# Mutating a minibinder against a tafazzin family protein

The target is a tafazzin family protein from Spirurina, possibly a single domain of it.

Target sequence: MSITDEFKFAWPFPKNPNLLNKFLTNFALASAFVFSKLVFAPGVNRINAVNKGTLLDAIKDRTRPLLTVANHRSVCDDPLFWAIFSFREFFSNICNYRYIMAAHDICFKTPLHTWMFSHGRGVPIIRGAGIYQKGVDFCIEKLNENRWVHVFPEGRVTSEPIRIKWGIARMVMECVNPPRILPIWIHRMTDVWPASKPYYPHFGKVLALLILLS

Starting binder: DEIVEEFVDKYEERVNKIKDLSGKERKYAKKFREILRDLMRVLVEESKMEGASDEEIRKELREEFGL

Predicted complex (target, then binder):
Amino acid sequence: MSITDEFKFAWPFPKNPNLLNKFLTNFALASAFVFSKLVFAPGVNRINAVNKGTLLDAIKDRTRPLLTVANHRSVCDDPLFWAIFSFREFFSNICNYRYIMAAHDICFKTPLHTWMFSHGRGVPIIRGAGIYQKGVDFCIEKLNENRWVHVFPEGRVTSEPIRIKWGIARMVMECVNPPRILPIWIHRMTDVWPASKPYYPHFGKVLALLILLS
Amino acid sequence: DEIVEEFVDKYEERVNKIKDLSGKERKYAKKFREILRDLMRVLVEESKMEGASDEEIRKELREEFGL
């Protein structure tokens, strides 16, 4: 499959989600949250958040779009950092939880992967296809609905990764209402879940998350 | 912050080396510069609070942003 081709499977997000689709999405998000709470359960690992209230306030504010921008050091940074939220905080805001840009060639390999990641609100992105692609258009659409989009600005190669980072700028500049941009810095996630094989969680580690006031 | 601006300048130098930039791409690059500046401020601020030296901070910025 050439990198210049569009997706070879049906776009996974329906225009008008029915009640079953909404339920499956909430189930997928809730499952990811519970998994994250298990990884950071007492005695397993710790997670510390600075300015968590800022993120919660931004998530609750449906009068403007939210764009969170974070470094990406581990294969599971999102959803693992969701463990900063209490059960009440998460479930009170579950319908507002984020869409996240996800690599097509990693996250959307099979119908099962497509099902899992789409209900987890993962948006397929073809790396190397530039900033004018359906995944970026979709994120702009969701931002124009005052929803939350989560992105990682890091890349794998020099010149090509810098262009995909401009997709973030495109989202900010082309929204009808300017989004709230909230930088997030994730420290030491690779201690909890390594970026390389073998991929399994470690114990007794401390993760720090710093949310910039904007 | 002098360190943040040092690395923002490195980003601009890399952008200036890219040939065949459209006018829209130049606007996107300028907007990303501001986003990048904000991200770098967070890293520098956190690192200073942990007692990191300026050189440790520069090393972290080079590694995190490829600059």

Every structure and effect described here is a computational prediction, judged at the binding interface rather than measured.

## 1. What does F32Y + E46S do to the starting binder?

Result: The pair comes out ahead in the prediction and becomes the running best. Both positions lie on the binder's second helix. F32 packs against the target's P153, K165, W166 and I168, while Y32 stays against K165 and W166 and uses its hydroxyl to hydrogen-bond to the P153 backbone. S46 keeps the glutamate's contact with target L210 and adds a hydrogen bond to H187. Either new bond could explain the gain.

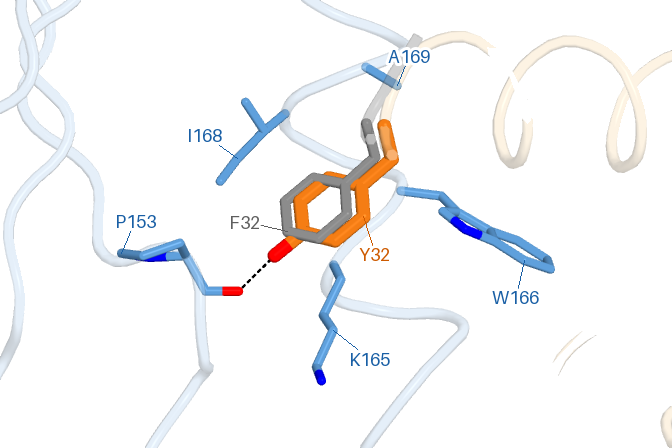
F32Y beside target P153, K165 and W166, with the old side chain gray, the new one orange and the target's residues blue. Throughout, dashed lines are the polar contacts of just the one model drawn; a bond that most other predictions lack is treated as absent in the text.

## 2. How does Y28F + A29M fare?

Result: It scores far below the running best, and no reliable pose emerges. On helix 2, Y28 had hydrogen-bonded to the target's Y132 and E174, and A29 had rested against W166. Phenylalanine lacks the hydroxyl for those bonds and methionine may crowd W166, but without a trustworthy structure both explanations are tentative.

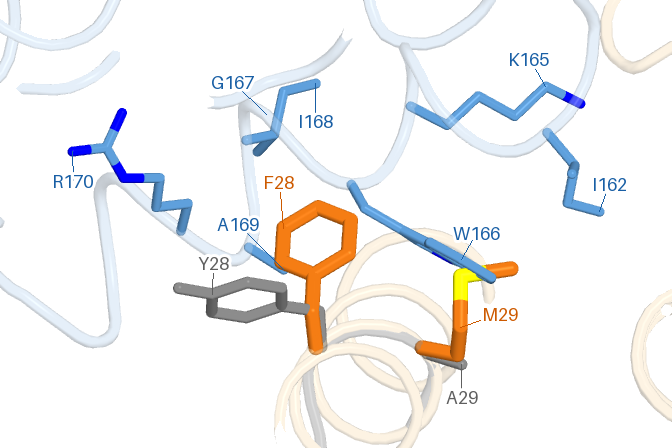
Y28F + A29M laid onto the earlier design's pose, near target W166, A169 and R170.

## 3. What happens with K31M + D38L?

Result: The modelled interaction gets stronger, and this design takes over as the running best. On helix 2, M31 touches the same target residues as the lysine did: A169, V172 and M173. D38 had no stable partner, whereas L38 reaches I181 and P183. Both mutations put uncharged side chains against nonpolar surface, a plausible source of the gain. The pose also shifts, letting binder Y11 and Y32 hydrogen-bond to the backbone of target I164.

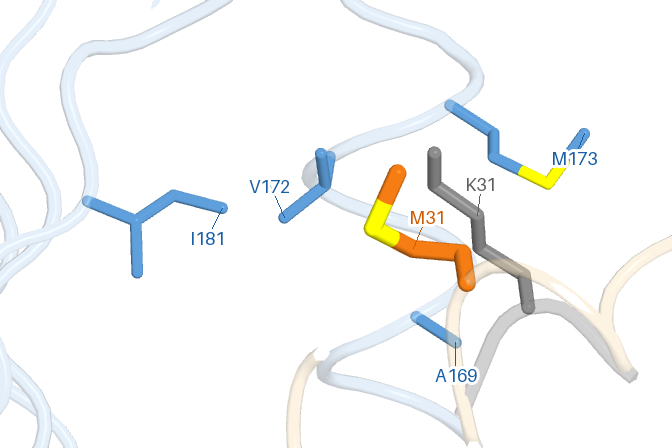
K31M with target A169, V172 and M173.

## 4. Does L36M + E45L change the picture?

Result: The predicted effect is negative. Along helix 2, position 36 loses its packing on target I164, while L45 finds L212 where the glutamate had no steady contact. The binder shifts and gives up its hydrogen bonds to I164. The added nonpolar contact apparently does not compensate.

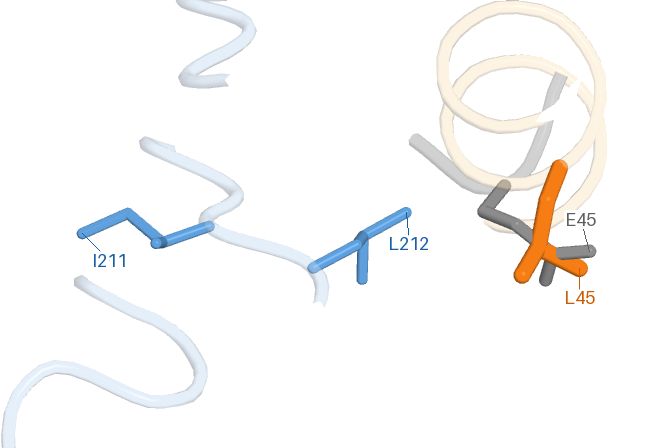
E45L beside target I211 and L212.

## 5. Where does R14M + V42Y land?

Result: It lands far behind in the prediction. M14, on helix 1, gains a contact with target I162 that the arginine lacked. On helix 2, V42 had nestled against the target's P183, I184 and W185, but Y42 lies against P183, L212 and L213 in a shifted pose. The ring may be too bulky for the valine's spot.

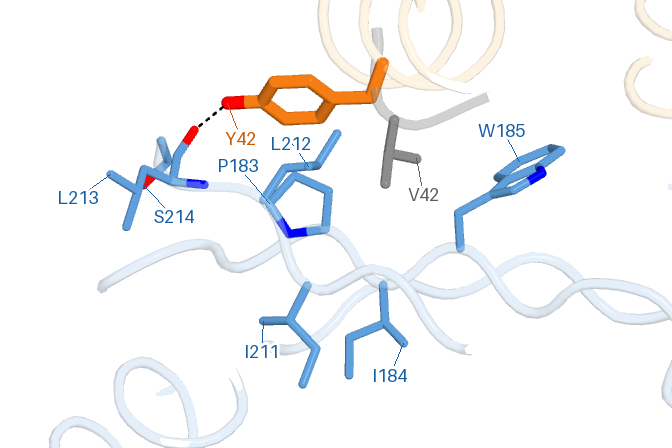
V42Y among target P183, W185, L212 and L213.

## 6. What about K24W + F65I?

Result: The change is computed to be unfavorable. K24, on helix 2, had leaned on target Y132, and the tryptophan finds no lasting partner. On helix 3, F65 had packed against target I162, while I65 only grazes G155 and R156. Both sites lose packing, and the pose moves.

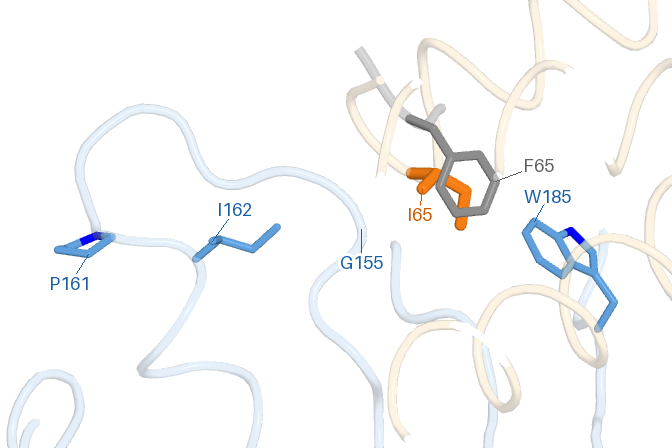
F65I near target G155, P161 and I162.

## 7. How does V42F + E50H compare?

Result: It scores below the running best. F42 keeps the valine's partners and extends to the target's L210, I211 and L212, with a shift in pose. Farther along helix 2, H50 loses the glutamate's salt bridge to target R188 and hardly reaches H187. The lost charge pair, the bulkier ring or both could be responsible.

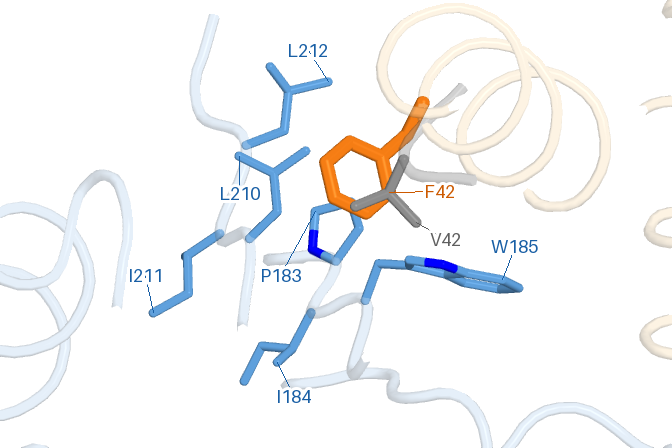
V42F with target P183 through W185 and L210 through L212.

## 8. What comes of V42A + L43M?

Result: The prediction is essentially level, so the running best stays. A42 touches only the target's P183, letting go of I184 and W185, and M43 packs on W185 as the leucine did. Position 42 seems to tolerate a smaller side chain, at least alongside M43.

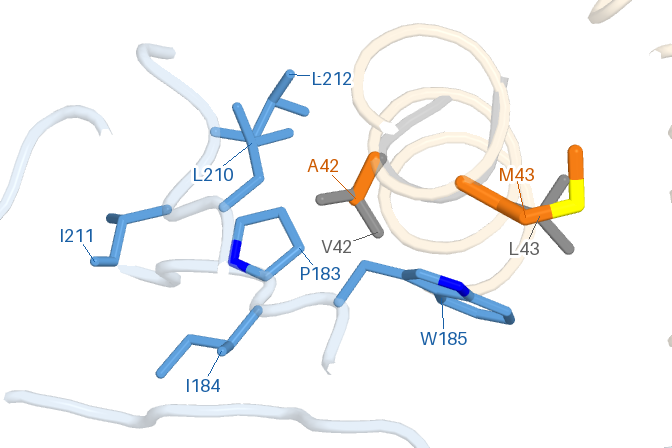
V42A + L43M near target P183, I184 and W185.

## 9. What is the effect of E63V + E64I?

Result: The modelled interaction gets much weaker. On helix 3, E64 had formed a salt bridge with target R73 and a backbone hydrogen bond with I162. I64 packs on N71 and W185 but makes neither bond. Position 63 loses only a faint touch on target P161, so the missing bonds at 64 are the likelier cause.

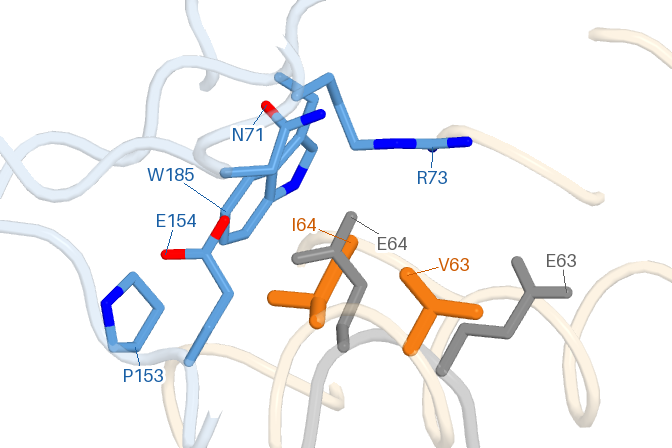
E63V + E64I near target N71, R73 and W185, with the old binder laid onto the new pose.

## 10. How does Y28N + E64F turn out?

Result: The predicted effect is strongly negative. Y28 had spread across the target's I131, W166, A169, R170 and M173. The short asparagine retains only W166 and M173, with no hydrogen bond to Y132 or E174. In the shifted pose, F64 packs on target N71, P153 and W185 and bonds backbone to backbone with R156, but cannot pair with R73. Either loss could be costly.

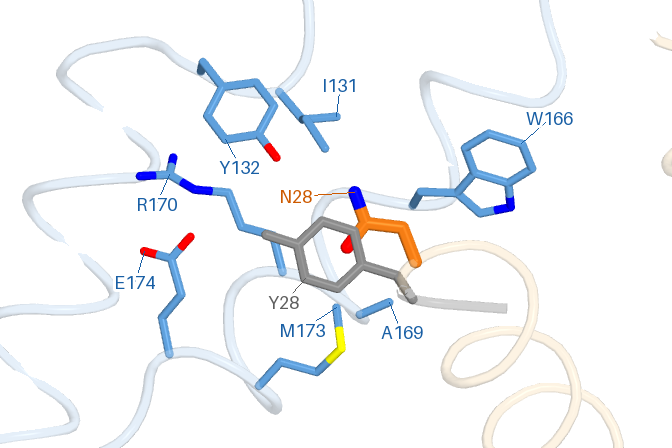
Y28N with target Y132, W166, M173 and E174.

## 11. What does K27L + M49W do?

Result: This design comes out behind in the prediction. On helix 2, L27 settles on target M173, which the lysine only brushed. W49 loses the methionine's contact with target V50 and gains no steady replacement, and the pose shifts. That loss may matter, as may removing the positive charge near target E174.

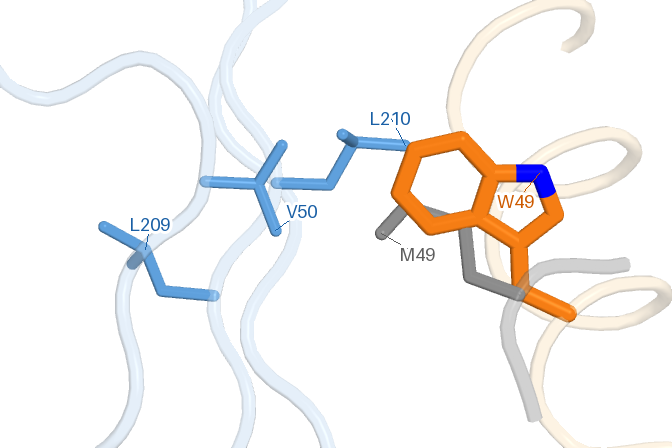
M49W near target V50, L209 and L210.

## 12. And K27R + L43G?

Result: The pair is computed to be favorable and becomes the running best. R27 packs on target M173 while preserving the positive charge. G43 gives up most of the leucine's contact with W185, so contacts alone do not readily explain the gain. The pose shifts, with Y11 on helix 1 returning to target I162 and W166. The I164 hydrogen bonds vanish here too, so their loss need not doom a design.

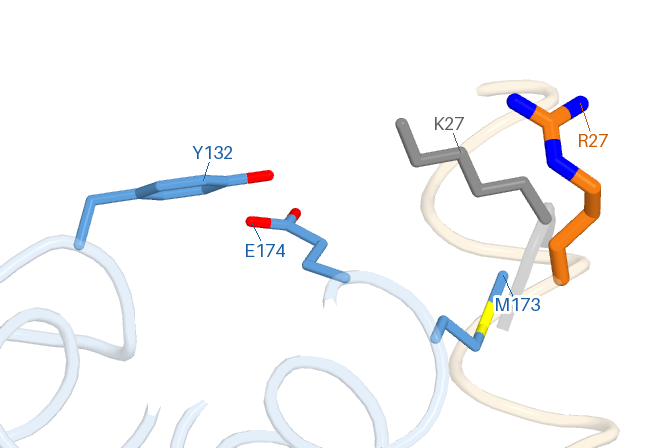
K27R beside target Y132, M173 and E174.

## 13. How does Y32L + L39Y perform?

Result: The modelled interaction gets weaker. In the current pose, Y32 hydrogen-bonds to both the target's P153 backbone and E154. Leucine can do neither and touches only K165 and W166. On helix 2, Y39 keeps the leucine's partners (target V69, A70, P153 and W185) and adds a hydrogen bond to the N71 backbone, apparently too little to offset the loss at 32.

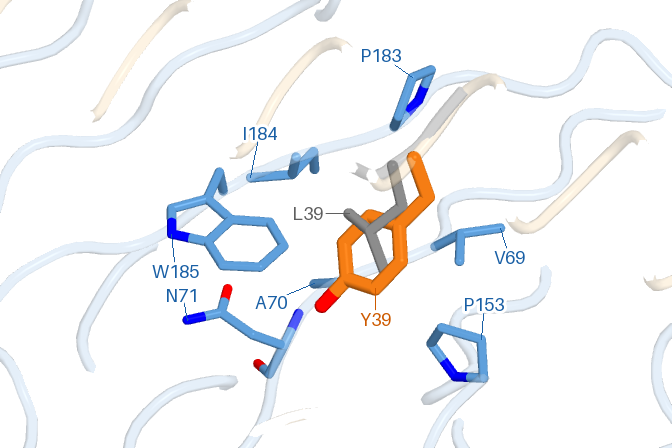
L39Y among target V69, N71, P153 and W185.

## 14. What follows from L38F + S46L?

Result: It scores below the running best. F38 rests on target P183 just as the leucine did. L46 spreads over the target's W185, H187 and A208 through L210, but cannot make the serine's hydrogen bond to H187, which binder E50 now bonds instead. A small polar side chain may suit position 46 better than broader packing.

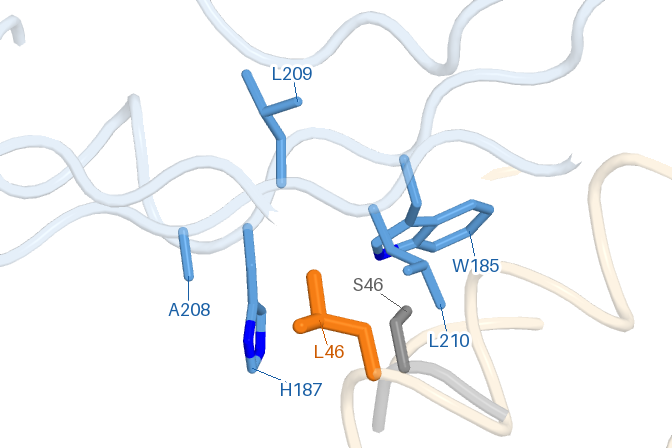
S46L with target W185, H187 and L210.

## 15. Where does A29L + I35T come out?

Result: It falls behind in the prediction. Both helix 2 positions keep their target partners: W166 for 29, and V69 and I168 for 35. However, binder Y11 loses its hydrogen bond to W166 and Y32 stops packing there. The larger leucine may disturb that area, while threonine brings a hydroxyl into a nonpolar patch.

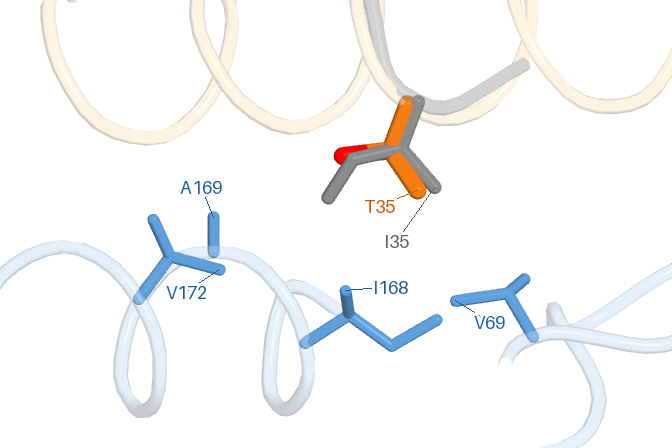
I35T beside target V69 and I168.

## 16. What happens with L39S + F65L?

Result: The predicted effect is negative. Serine leaves the leucine's largely nonpolar site, only skimming the target's E154, P183 and W185. F65 had been packing on E154 and W185, and L65 scarcely reaches E154. Both smaller side chains probably leave gaps.

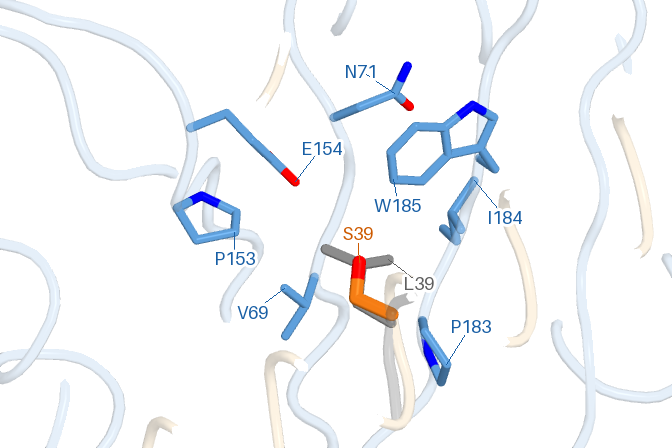
L39S near target V69, P153 and W185.

## 17. How does M31Y + Y32R fare?

Result: The change is computed to be strongly unfavorable. Y31 keeps the methionine's contacts with target A169, V172 and M173. R32 lies against I164 and W166, abandoning the hydrogen bonds to P153 and E154, and binder Y11 changes partners. Position 32 is the likelier culprit, since the new charge also sits near target K165.

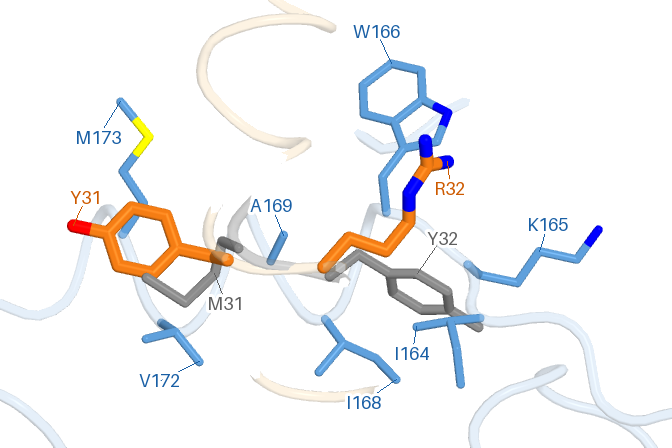
M31Y + Y32R with target K165, W166, A169 and M173.

## 18. What is the effect of I35R + L39I?

Result: It scores far below the running best. R35 leaves the target's V69 and I168 for I181, while I39 holds V69 and W185 but loses A70 and P153. Binder Y32 also loses its hold on P153. A charge and a differently branched side chain seem to disrupt this closely fitted patch.

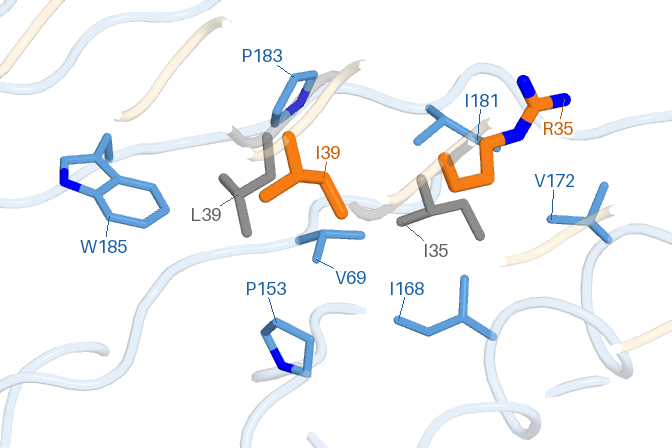
I35R + L39I near target V69, I168, I181 and W185.

## The overall best

Design 12 is the overall best, carrying K27R + M31 and Y32 on the same stretch of helix 2, followed by L38, G43 and S46. In full, its mutations are K27R + K31M + F32Y + D38L + L43G + E46S. It comes out far ahead of the start in the prediction, with a confidently modelled interface.

Final binder: DEIVEEFVDKYEERVNKIKDLSGKERRYAKMYREILRLLMRVGVESSKMEGASDEEIRKELREEFGL

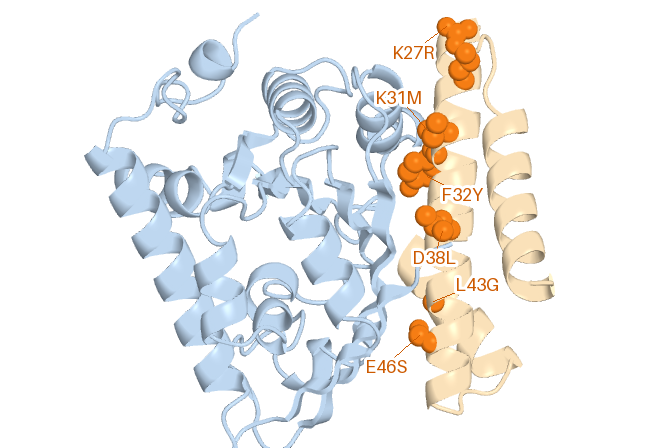
The final complex, with the target pale blue, the binder pale orange and the side chains that differ from the start as orange spheres.

## What this target wants

Mutations came in pairs, so preferences at single positions are inferences.

The predictions favor a second helix anchored by tyrosines. Binder Y28 bonds to target Y132 and E174, and Y32 bonds to the P153 backbone and E154. Both pack around target W166, helped by Y11 from helix 1 and a small alanine at 29.

Nonpolar side chains are favored along the same helix: M31 against target A169, V172 and M173, I35 against V69 and I168, L38 against P183, and L39 between V69, P153 and W185. R27 adds packing on M173, and F65 on helix 3 covers W185. Binder positions 42 and 43 can be small.

Elsewhere, the predictions favor matched polar partners: binder S46 with target H187, E50 with R188, and E64 with R73.

They disfavor replacing either anchoring tyrosine, removing those glutamates, placing aromatic rings at 42, shrinking 65, or putting polar or charged side chains at 35 and 39. Extra hydrophobic bulk is not reliably rewarded, especially when it costs a hydrogen bond or salt bridge.